User: Which surface does this nanobody cover on its target, a bacterial DUF4738 domain-containing protein?

Target: MKISTCLCLLGFLACLSCKSDAKSGEAERTDLHVVAKPDMQDKSSERMPISDVTTRFRFRGKPCEAQVFRTPDETLPRVKDEEGNEYVDNRITLRITSEGKTLVDRSFTKDNFASVVEPRFLQHSIFEGLVYDTVTSQGVVFAASVSYPQSDLYVPIRLTLTSGGHIAMETEDLLDTYTDGGE

Starting binder: DVQLVESGGGLVQPGGSLRLSCAASGFTISTNTVGWFRQAPGKEREFIGAIHRAFGKPFYAVSEWGRFTISRDNSKNTLYLQMNSLRPEDTAVYYCAARVIIGPRLGETKDYWGQGTLVTVSS

Folding the sequences together gives this model.
């Protein structure tokens, strides 16, 4: 999702209609310009753009929709790099629906991956992304990225959401070989 | 039929640079995870880095971060490994590998390996 698209509708009073349809996920665009958020932010910290991505796929013959919403979360601990730059970490919400029913509605921060990411790497990283990957017989697979800010140094994490509602996490096991830094 | 063919290996002096290529056929490199491994004499095969299919950007073994760069040219269906500041301990056979989606309905994968290209770092 492009930042400029979200900002352009600030002036329209569609919010004045105050429709709270069943589409609650987009009824307000509330973070669009909640005044306290911009004024209360630490202006010296770097932030990733807000991202709101919808992916449609089929799982066990049924149509599904995954909504992945990433936003900087000012309540999370800041991350510093070696040059002293500070970064705001992200919260990512994953909602999967099928035929009007919610199958998954979860909020993640980088600390949700502490069991599969080395503590020192996690400390210096932000939760950069969560994207749909594929469907397997065991479940729907997403890839998560915990990354040193503004760098190509990241750990990919495989999240498998099973039909039983469990979420399994593991570092990406690439090519059935030993990986050194990807744990 | 999937094939991976590495090239660009050879003899290079310490401190030098070398660029390896991996030409892929039988699958599309841009939608599959592809990467580099190496195996020094008497050692286990070691992961260097890969471009993740879902993110489309490289990730590296931490020990290799900074000296090696992985890139691809989708129009040539080719993966590259740029190696800088080479050391004698980088002497190894370098392998291109891919995790290819073979069951698109279920997202099942199969791993394929190239035959390797020898890099020797020596004066």
């Amino acid at each position: 999702m492009k930042i400029s698209t979200c900002l352009c509708l600030l002036g329209f009073l569609a919010c004045l209609s105050c429709k709270s349809d069943a589409k609650s996920g987009e009824a307000e665009r509330t973070d669009l310009h909640v005044v306290a958020k911009p004024d209360m932010q630490d202006k010296s910290s770097e932030r990733m753009p807000i991202s709101d991505v919808t992916t449609r796929f089929r799982f066990r013959g049924k149509p599904c929709e995954a909504q992945v919403f990433r936003t900087p979360d000012e309540t999370l601990p800041r991350v510093k790099d070696e040059e002293g730059n500070e970064y705001v970490d992200n919260r990512i919400t994953l909602r999967i629906t099928s035929e009007g029913k919610t199958l998954v509605d979860r909020s993640f921060t980088k600390d949700n991956f502490a069991s599969v990411v080395e503590p020192r790497f996690l400390q210096h990283s932000i939760f950069e992304g969560l994207v749909y990957d594929t469907v397997t017989s065991q479940g729907v697979v997403f890839a998560a990225s915990v990354s040193y800010p503004q760098s190509d140094l990241y750990v990919p994490i495989r999240l498998t959401l099973t039909s039983g509602g469990h979420i399994a996490m593991e570092t990406e096991d690439l090519l059935d070989t030993y990986t050194d830094g990807g744990e | 039929d999937v094939q991976l063919v590495e090239s660009g290996g050879g003899l290079v002096q310490p401190g030098g640079s070398l660029r390896l290529s991996c030409a892929a056929s039988g699958f599309t490199i841009s939608t599959n995870t592809v990467g580099w491994f190496r195996q020094a004499p008497g050692k286990e095969r070691e992961f260097i880095g890969a471009i993740h299919r879902a993110f489309g950007k490289p990730f590296y073994a931490v020990s290799e971060w900074g000296r090696f760069t992985i890139s691809r040219d989708n129009s040539k269906n080719t993966l590259y490994l740029q190696m800088n500041s080479l050391r004698p301990e980088d002497t190894a056979v370098y392998y291109c590998a891919a995790r290819v989606i073979i069951g698109p309905r279920l997202g099942e994968t199969k791993d394929y390996w190239g035959q390797g290209t020898l890099v020797t770092v020596s004066s």

Model: It covers a stretch of beta strands and the neighbouring loops. Its CDR2 loop lies over a largely hydrophobic target patch that includes Val131, Ala143, Tyr154 and Pro156, bordered by acidic Glu128, Asp133 and Glu172. Its framework and CDR3 meet a target loop carrying Leu174 and Leu175. Numbering runs sequentially along each chain, without an antibody scheme. All structures and outcomes here are computed predictions about the interface, not measurements.

User: Does swapping the binder's phenylalanine 55 to tyrosine, in CDR2, undermine what the starting design does well?

Model: Yes, it is predicted to undermine it badly. The ring keeps the target's Val131, Ser145 and Tyr154 but trades Ala143 and Ala144 for Gly129, suggesting that the added hydroxyl fits poorly in this patch. The starting design remains the baseline, the best so far.

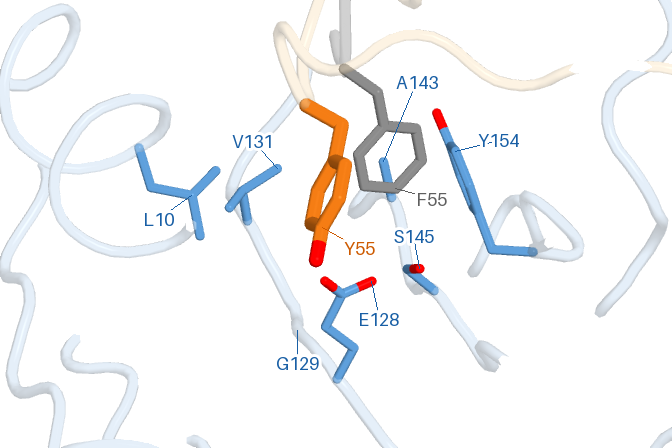
Phenylalanine 55 to tyrosine, with the old side chain gray, the new one orange, and target residues including Val131, Ala143 and Tyr154 blue. The close-ups each come from a single predicted structure, whose polar contacts are dashed; some don't hold up in repeat predictions, and the text doesn't count them.

User: If we change phenylalanine 59 to lysine, also in CDR2, should we expect improvement?

Model: Yes, improvement is expected. Lysine retains the packing against the target's Tyr154 and Pro156 and also reaches Leu174. The binder shifts, and its Lys57 gains a hydrogen bond to the target's Ser151 backbone. Lysine's long hydrocarbon stem can apparently stand in for the ring. This candidate becomes the baseline.

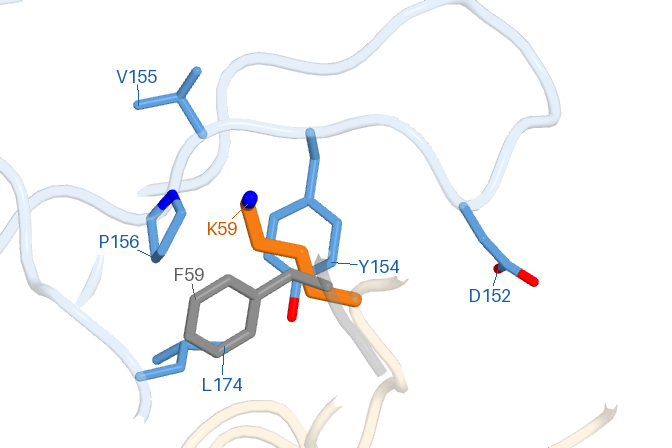
Phenylalanine 59 to lysine, beside target Tyr154, Pro156 and Leu174.

User: What is the verdict on histidine 52 to asparagine in CDR2, with proline 104 to arginine in CDR3?

Model: Strongly unfavourable in the prediction, so neither is kept. Histidine touches the target's Pro156 and Leu174 and hydrogen-bonds to Glu172, whereas asparagine holds only Leu174. Position 104 keeps its backbone hydrogen bond to target Ser137. That points toward position 52, though the pair cannot establish it.

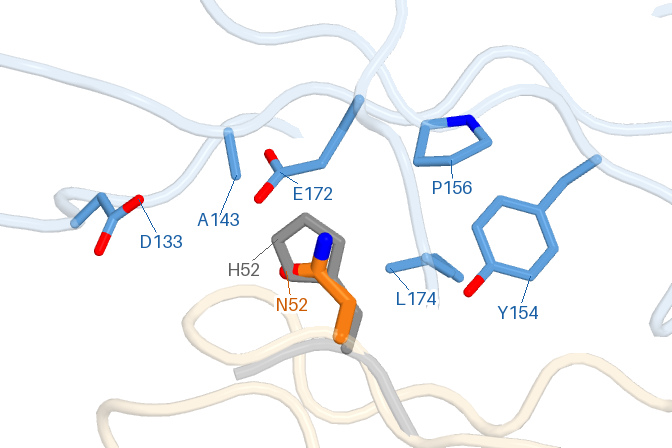
Histidine 52 to asparagine, near target Pro156, Glu172 and Leu174.

User: With histidine 52 to asparagine alone, is binding tighter or looser than the baseline's?

Model: Predicted binding is much looser, so this swap is damaging by itself and is dropped. The target's Pro156 and Glu172 again lose touch with it, and binder Phe55 again leaves target Tyr154. Asparagine is probably too small to supply the ring's combination of packing and hydrogen bonding.

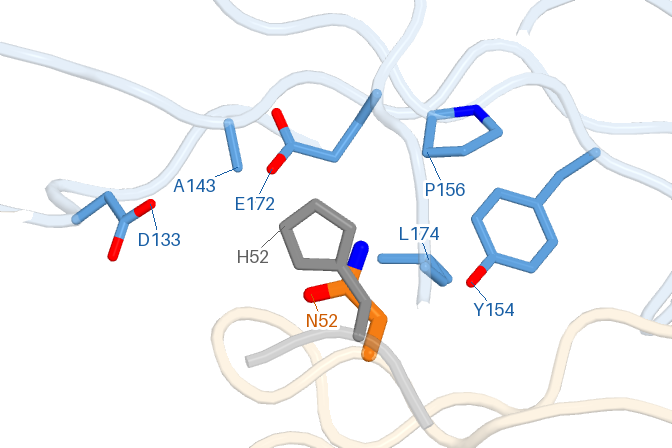
Histidine 52 to asparagine alone, with target Tyr154, Pro156 and Glu172.

User: Do arginine 105 to glutamate and aspartate 111 to leucine, both in CDR3, undermine the baseline?

Model: No, they are predicted to build on it. Position 105 only grazes the target either way. Aspartate 111 also makes little contact, but leucine rests against the target's Leu175 and Thr177 and forms a backbone hydrogen bond with Asp180 as the binder resettles. A hydrophobic side chain plausibly suits that loop better than an acid, although neither swap is isolated. Both enter the baseline.

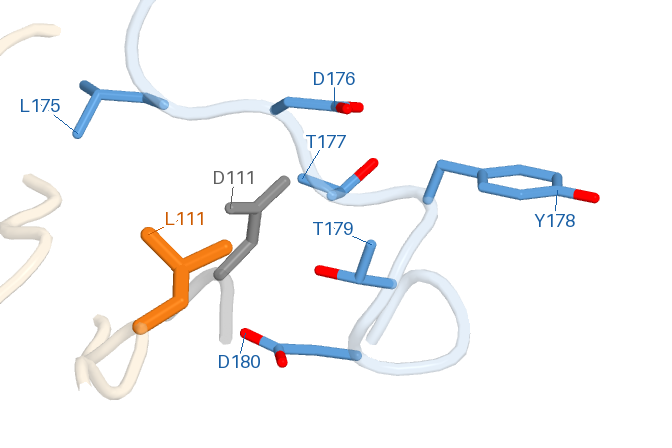
Aspartate 111 to leucine, alongside target Leu175, Thr177 and Asp180.

User: Should we expect a gain from lysine 57 to leucine in CDR2?

Model: No, expect a steep decline. Lysine forms a salt bridge with the target's Glu128, hydrogen-bonds to Ser147 and the Ser151 backbone, and lies against Asp152 and Tyr154. Leucine preserves only the backbone hydrogen bond with Tyr154. This polar site seems to need the charged tip, and lysine stays.

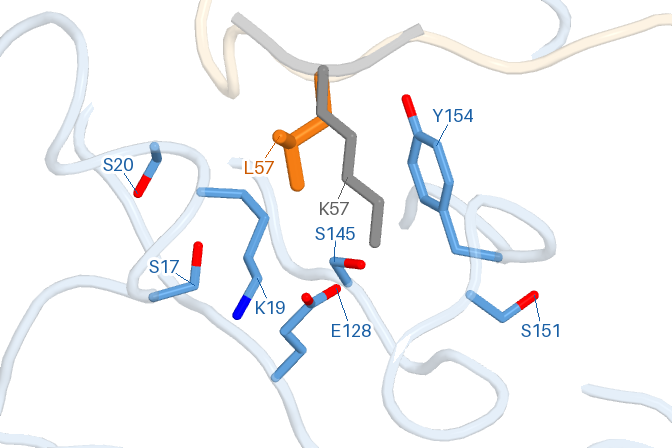
Lysine 57 to leucine, near target Glu128, Ser151 and Tyr154.

User: How would you judge threonine 33 to aspartate in CDR1, together with phenylalanine 55 to leucine?

Model: Favourably; predicted binding goes up, and both are carried forward. Leucine keeps all of phenylalanine's target partners and adds Pro156. Aspartate merely brushes the target's Leu175, where threonine packs against it. A better fit of the branched leucine in the hydrophobic patch is a reasonable inference, but the credit belongs to the pair.

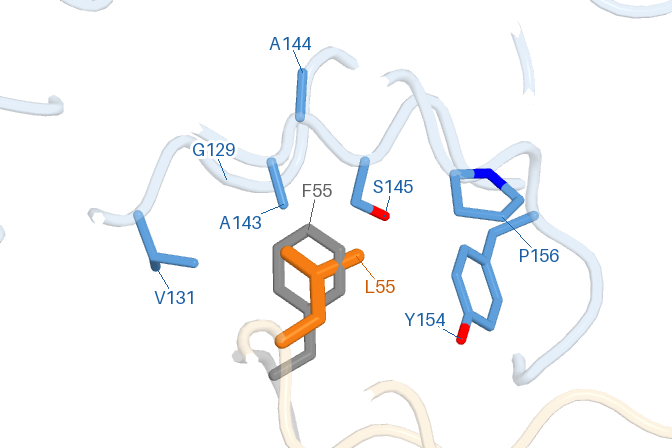
Phenylalanine 55 to leucine, among target Val131, Ala143, Tyr154 and Pro156.

User: Does a candidate with alanine 50 to tyrosine and isoleucine 51 to valine, in CDR2, bind more tightly or more loosely?

Model: More loosely, as modelled, so the baseline stands. Alanine sits against the target's Leu174 and Leu175, while tyrosine keeps only Leu174. Position 51 has little contact in either form. The binder moves, and its Arg45 loses a salt bridge to target Glu183, perhaps because the large ring needs more room.

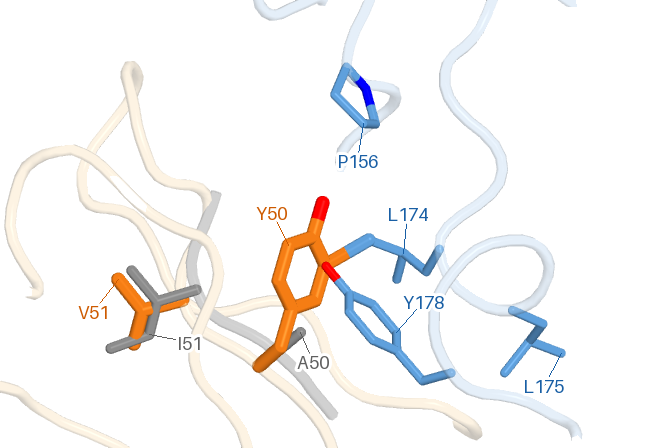
Alanine 50 to tyrosine and isoleucine 51 to valine, near target Leu174 and Leu175.

User: Does lysine 59 to aspartate undermine the baseline?

Model: Yes, predicted binding weakens. Aspartate still touches the target's Tyr154 but loses Pro156 and the hydrogen bond that lysine now makes to the Tyr154 backbone. It is shorter and cannot donate that bond, and its charge may be unwelcome near target Asp152. Lysine is retained.

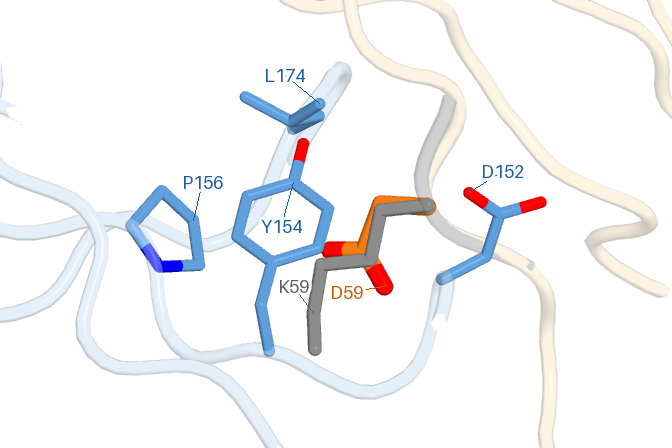
Lysine 59 to aspartate, beside target Asp152, Tyr154 and Pro156.

User: If we introduce leucine 55 to valine, should the binder improve?

Model: No, expect a decline, so leucine stays. Valine reaches the target's Ser145 and Tyr154 but lets go of Val131, Ala143, Ala144 and Pro156. Being hydrophobic appears insufficient without the length to fill the patch.

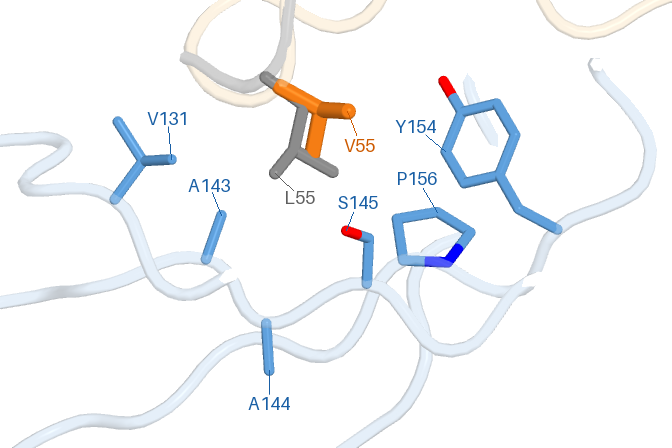
Leucine 55 to valine, with target Val131, Ala143, Ser145 and Tyr154.

User: What verdict goes to lysine 57 to valine plus proline 58 to lysine, in CDR2?

Model: Very unfavourable; computed binding falls sharply. Valine keeps only packing with the target's Tyr154, giving up the Glu128 salt bridge and the hydrogen bonds. The new lysine scarcely reaches target Asp152, which proline rests on, and the binder shifts. A positive charge one position along seems no substitute, and both swaps are discarded.

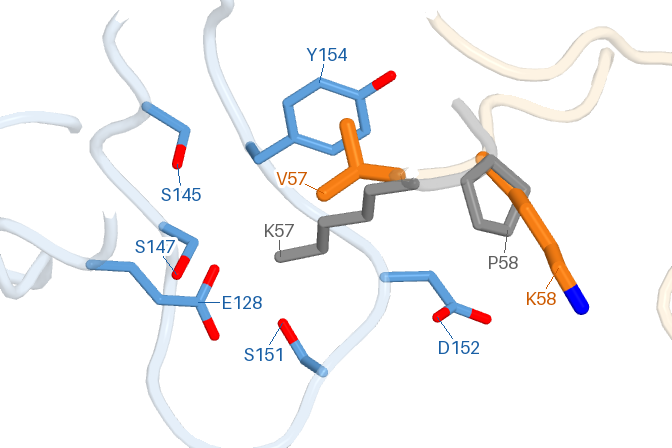
Lysine 57 to valine and proline 58 to lysine, near target Glu128, Asp152 and Tyr154.

User: Does proline 104 to glutamine undermine what the baseline does well?

Model: No, it is predicted to keep pace. Proline's backbone hydrogen bond to the target's Ser137 gives way to glutamine's bonds with Thr134 and the Val135 backbone. As the binder adjusts, its Glu105 bonds to target Ser137 through its backbone but loses its side-chain bonds. Gains and losses seem to cancel, and the baseline keeps proline.

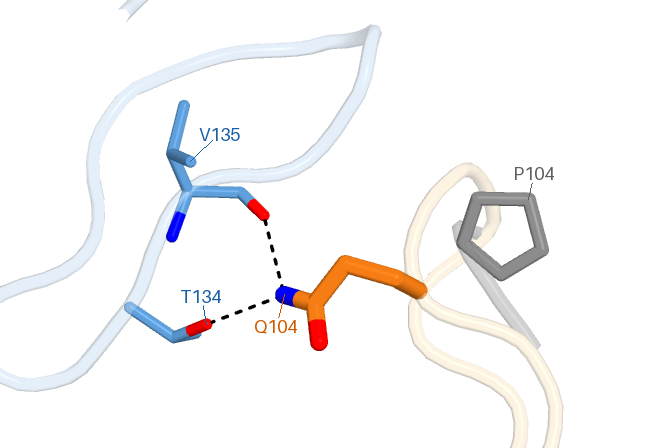
Proline 104 to glutamine, beside target Thr134 and Val135.

User: Should we expect improvement from alanine 97 to tyrosine and leucine 106 to glutamine, in CDR3?

Model: No, a decline is expected, and neither is adopted. Tyrosine gains contacts that alanine lacks, with the target's Thr177 and Tyr178, but the binder moves and its Phe37 leaves that loop. Glutamine gives up leucine's packing against target Thr136 and Arg158 and its backbone bond to Gln138. Either swap could be responsible.

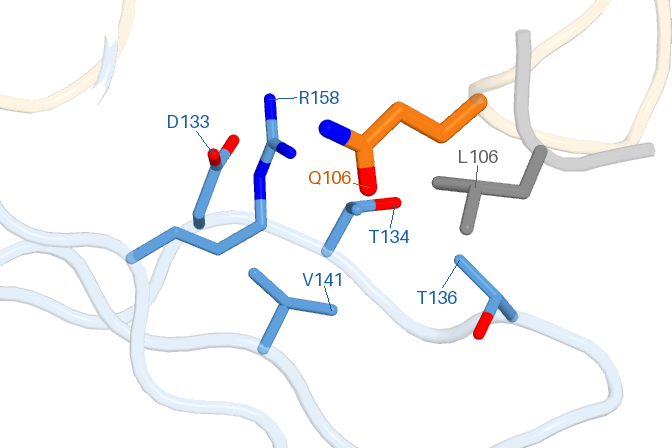
Leucine 106 to glutamine, with the old binder laid onto the new pose, near target Thr134, Thr136 and Arg158.

User: Is binding tighter or looser with glycine 35 to isoleucine in CDR1 and lysine 59 to threonine?

Model: Far looser, by prediction, leaving the baseline unchanged. Threonine touches the target's Leu174 but abandons Tyr154 and Pro156. Position 35 makes only glancing contact either way, yet the binder shifts and its Ala50 loses target Leu175. Added bulk at 35 may compound the losses at 59.

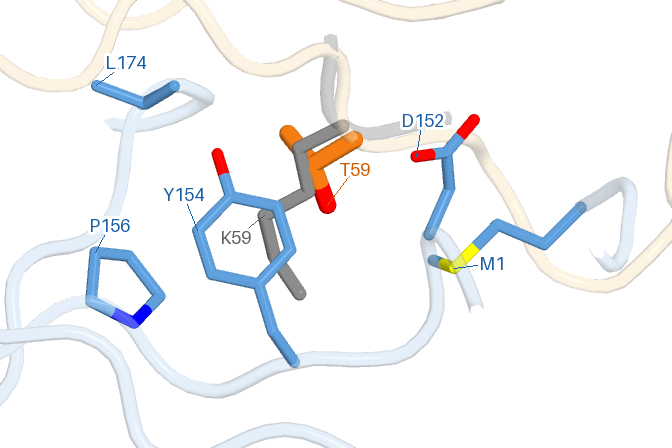
Lysine 59 to threonine, with target Tyr154, Pro156 and Leu174.

User: Do glycine 35 to methionine and proline 58 to leucine undermine the baseline?

Model: Yes, severely, in the prediction. Methionine finds no stable target partner, and leucine loosens proline's contact with target Asp152. The binder repositions, with its Phe37 losing the target's Leu175 and Thr177. Crowding at 35 or the loss of proline's rigidity could explain this. Neither swap is kept.

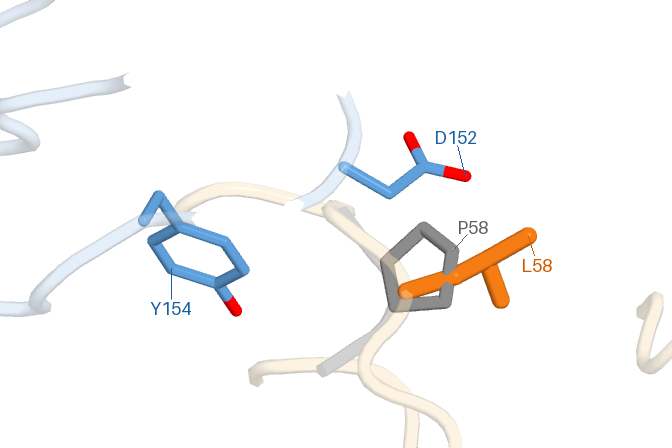
Proline 58 to leucine, beside target Asp152 and Tyr154.

User: Which candidate is best overall?

Model: The one combining threonine 33 to aspartate, phenylalanine 55 to leucine, phenylalanine 59 to lysine, arginine 105 to glutamate and aspartate 111 to leucine. It is predicted to bind far better than the start, with a confidently modelled interface.

Final binder: DVQLVESGGGLVQPGGSLRLSCAASGFTISTNDVGWFRQAPGKEREFIGAIHRALGKPKYAVSEWGRFTISRDNSKNTLYLQMNSLRPEDTAVYYCAARVIIGPELGETKLYWGQGTLVTVSS

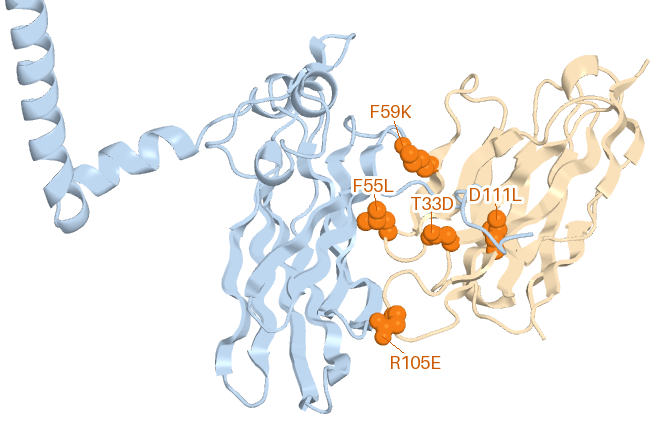
The whole final complex, with the target pale blue, the binder pale orange and the side chains that differ from the start as orange spheres.

User: What does this target want from a binder?

Model: The predictions favour a CDR2 matched to both the hydrophobic patch and its acidic rim. That means leucine at 55 to fill the patch, histidine at 52 to span target Pro156 and Glu172, lysine at 57 to pair with target Glu128, and lysine at 59 to lie along target Tyr154 and Pro156. They disfavour tyrosine or valine at 55, asparagine at 52, hydrophobic replacements at 57 and aspartate at 59.

Less certainly, because the evidence comes from paired swaps, they favour leucines at 106 and 111 for CDR3 packing, and proline at 58. They also favour keeping binder positions 35, 50 and 97 small, since candidates with bulk there shift and lose existing contacts along the target loop from Leu174 to Thr177.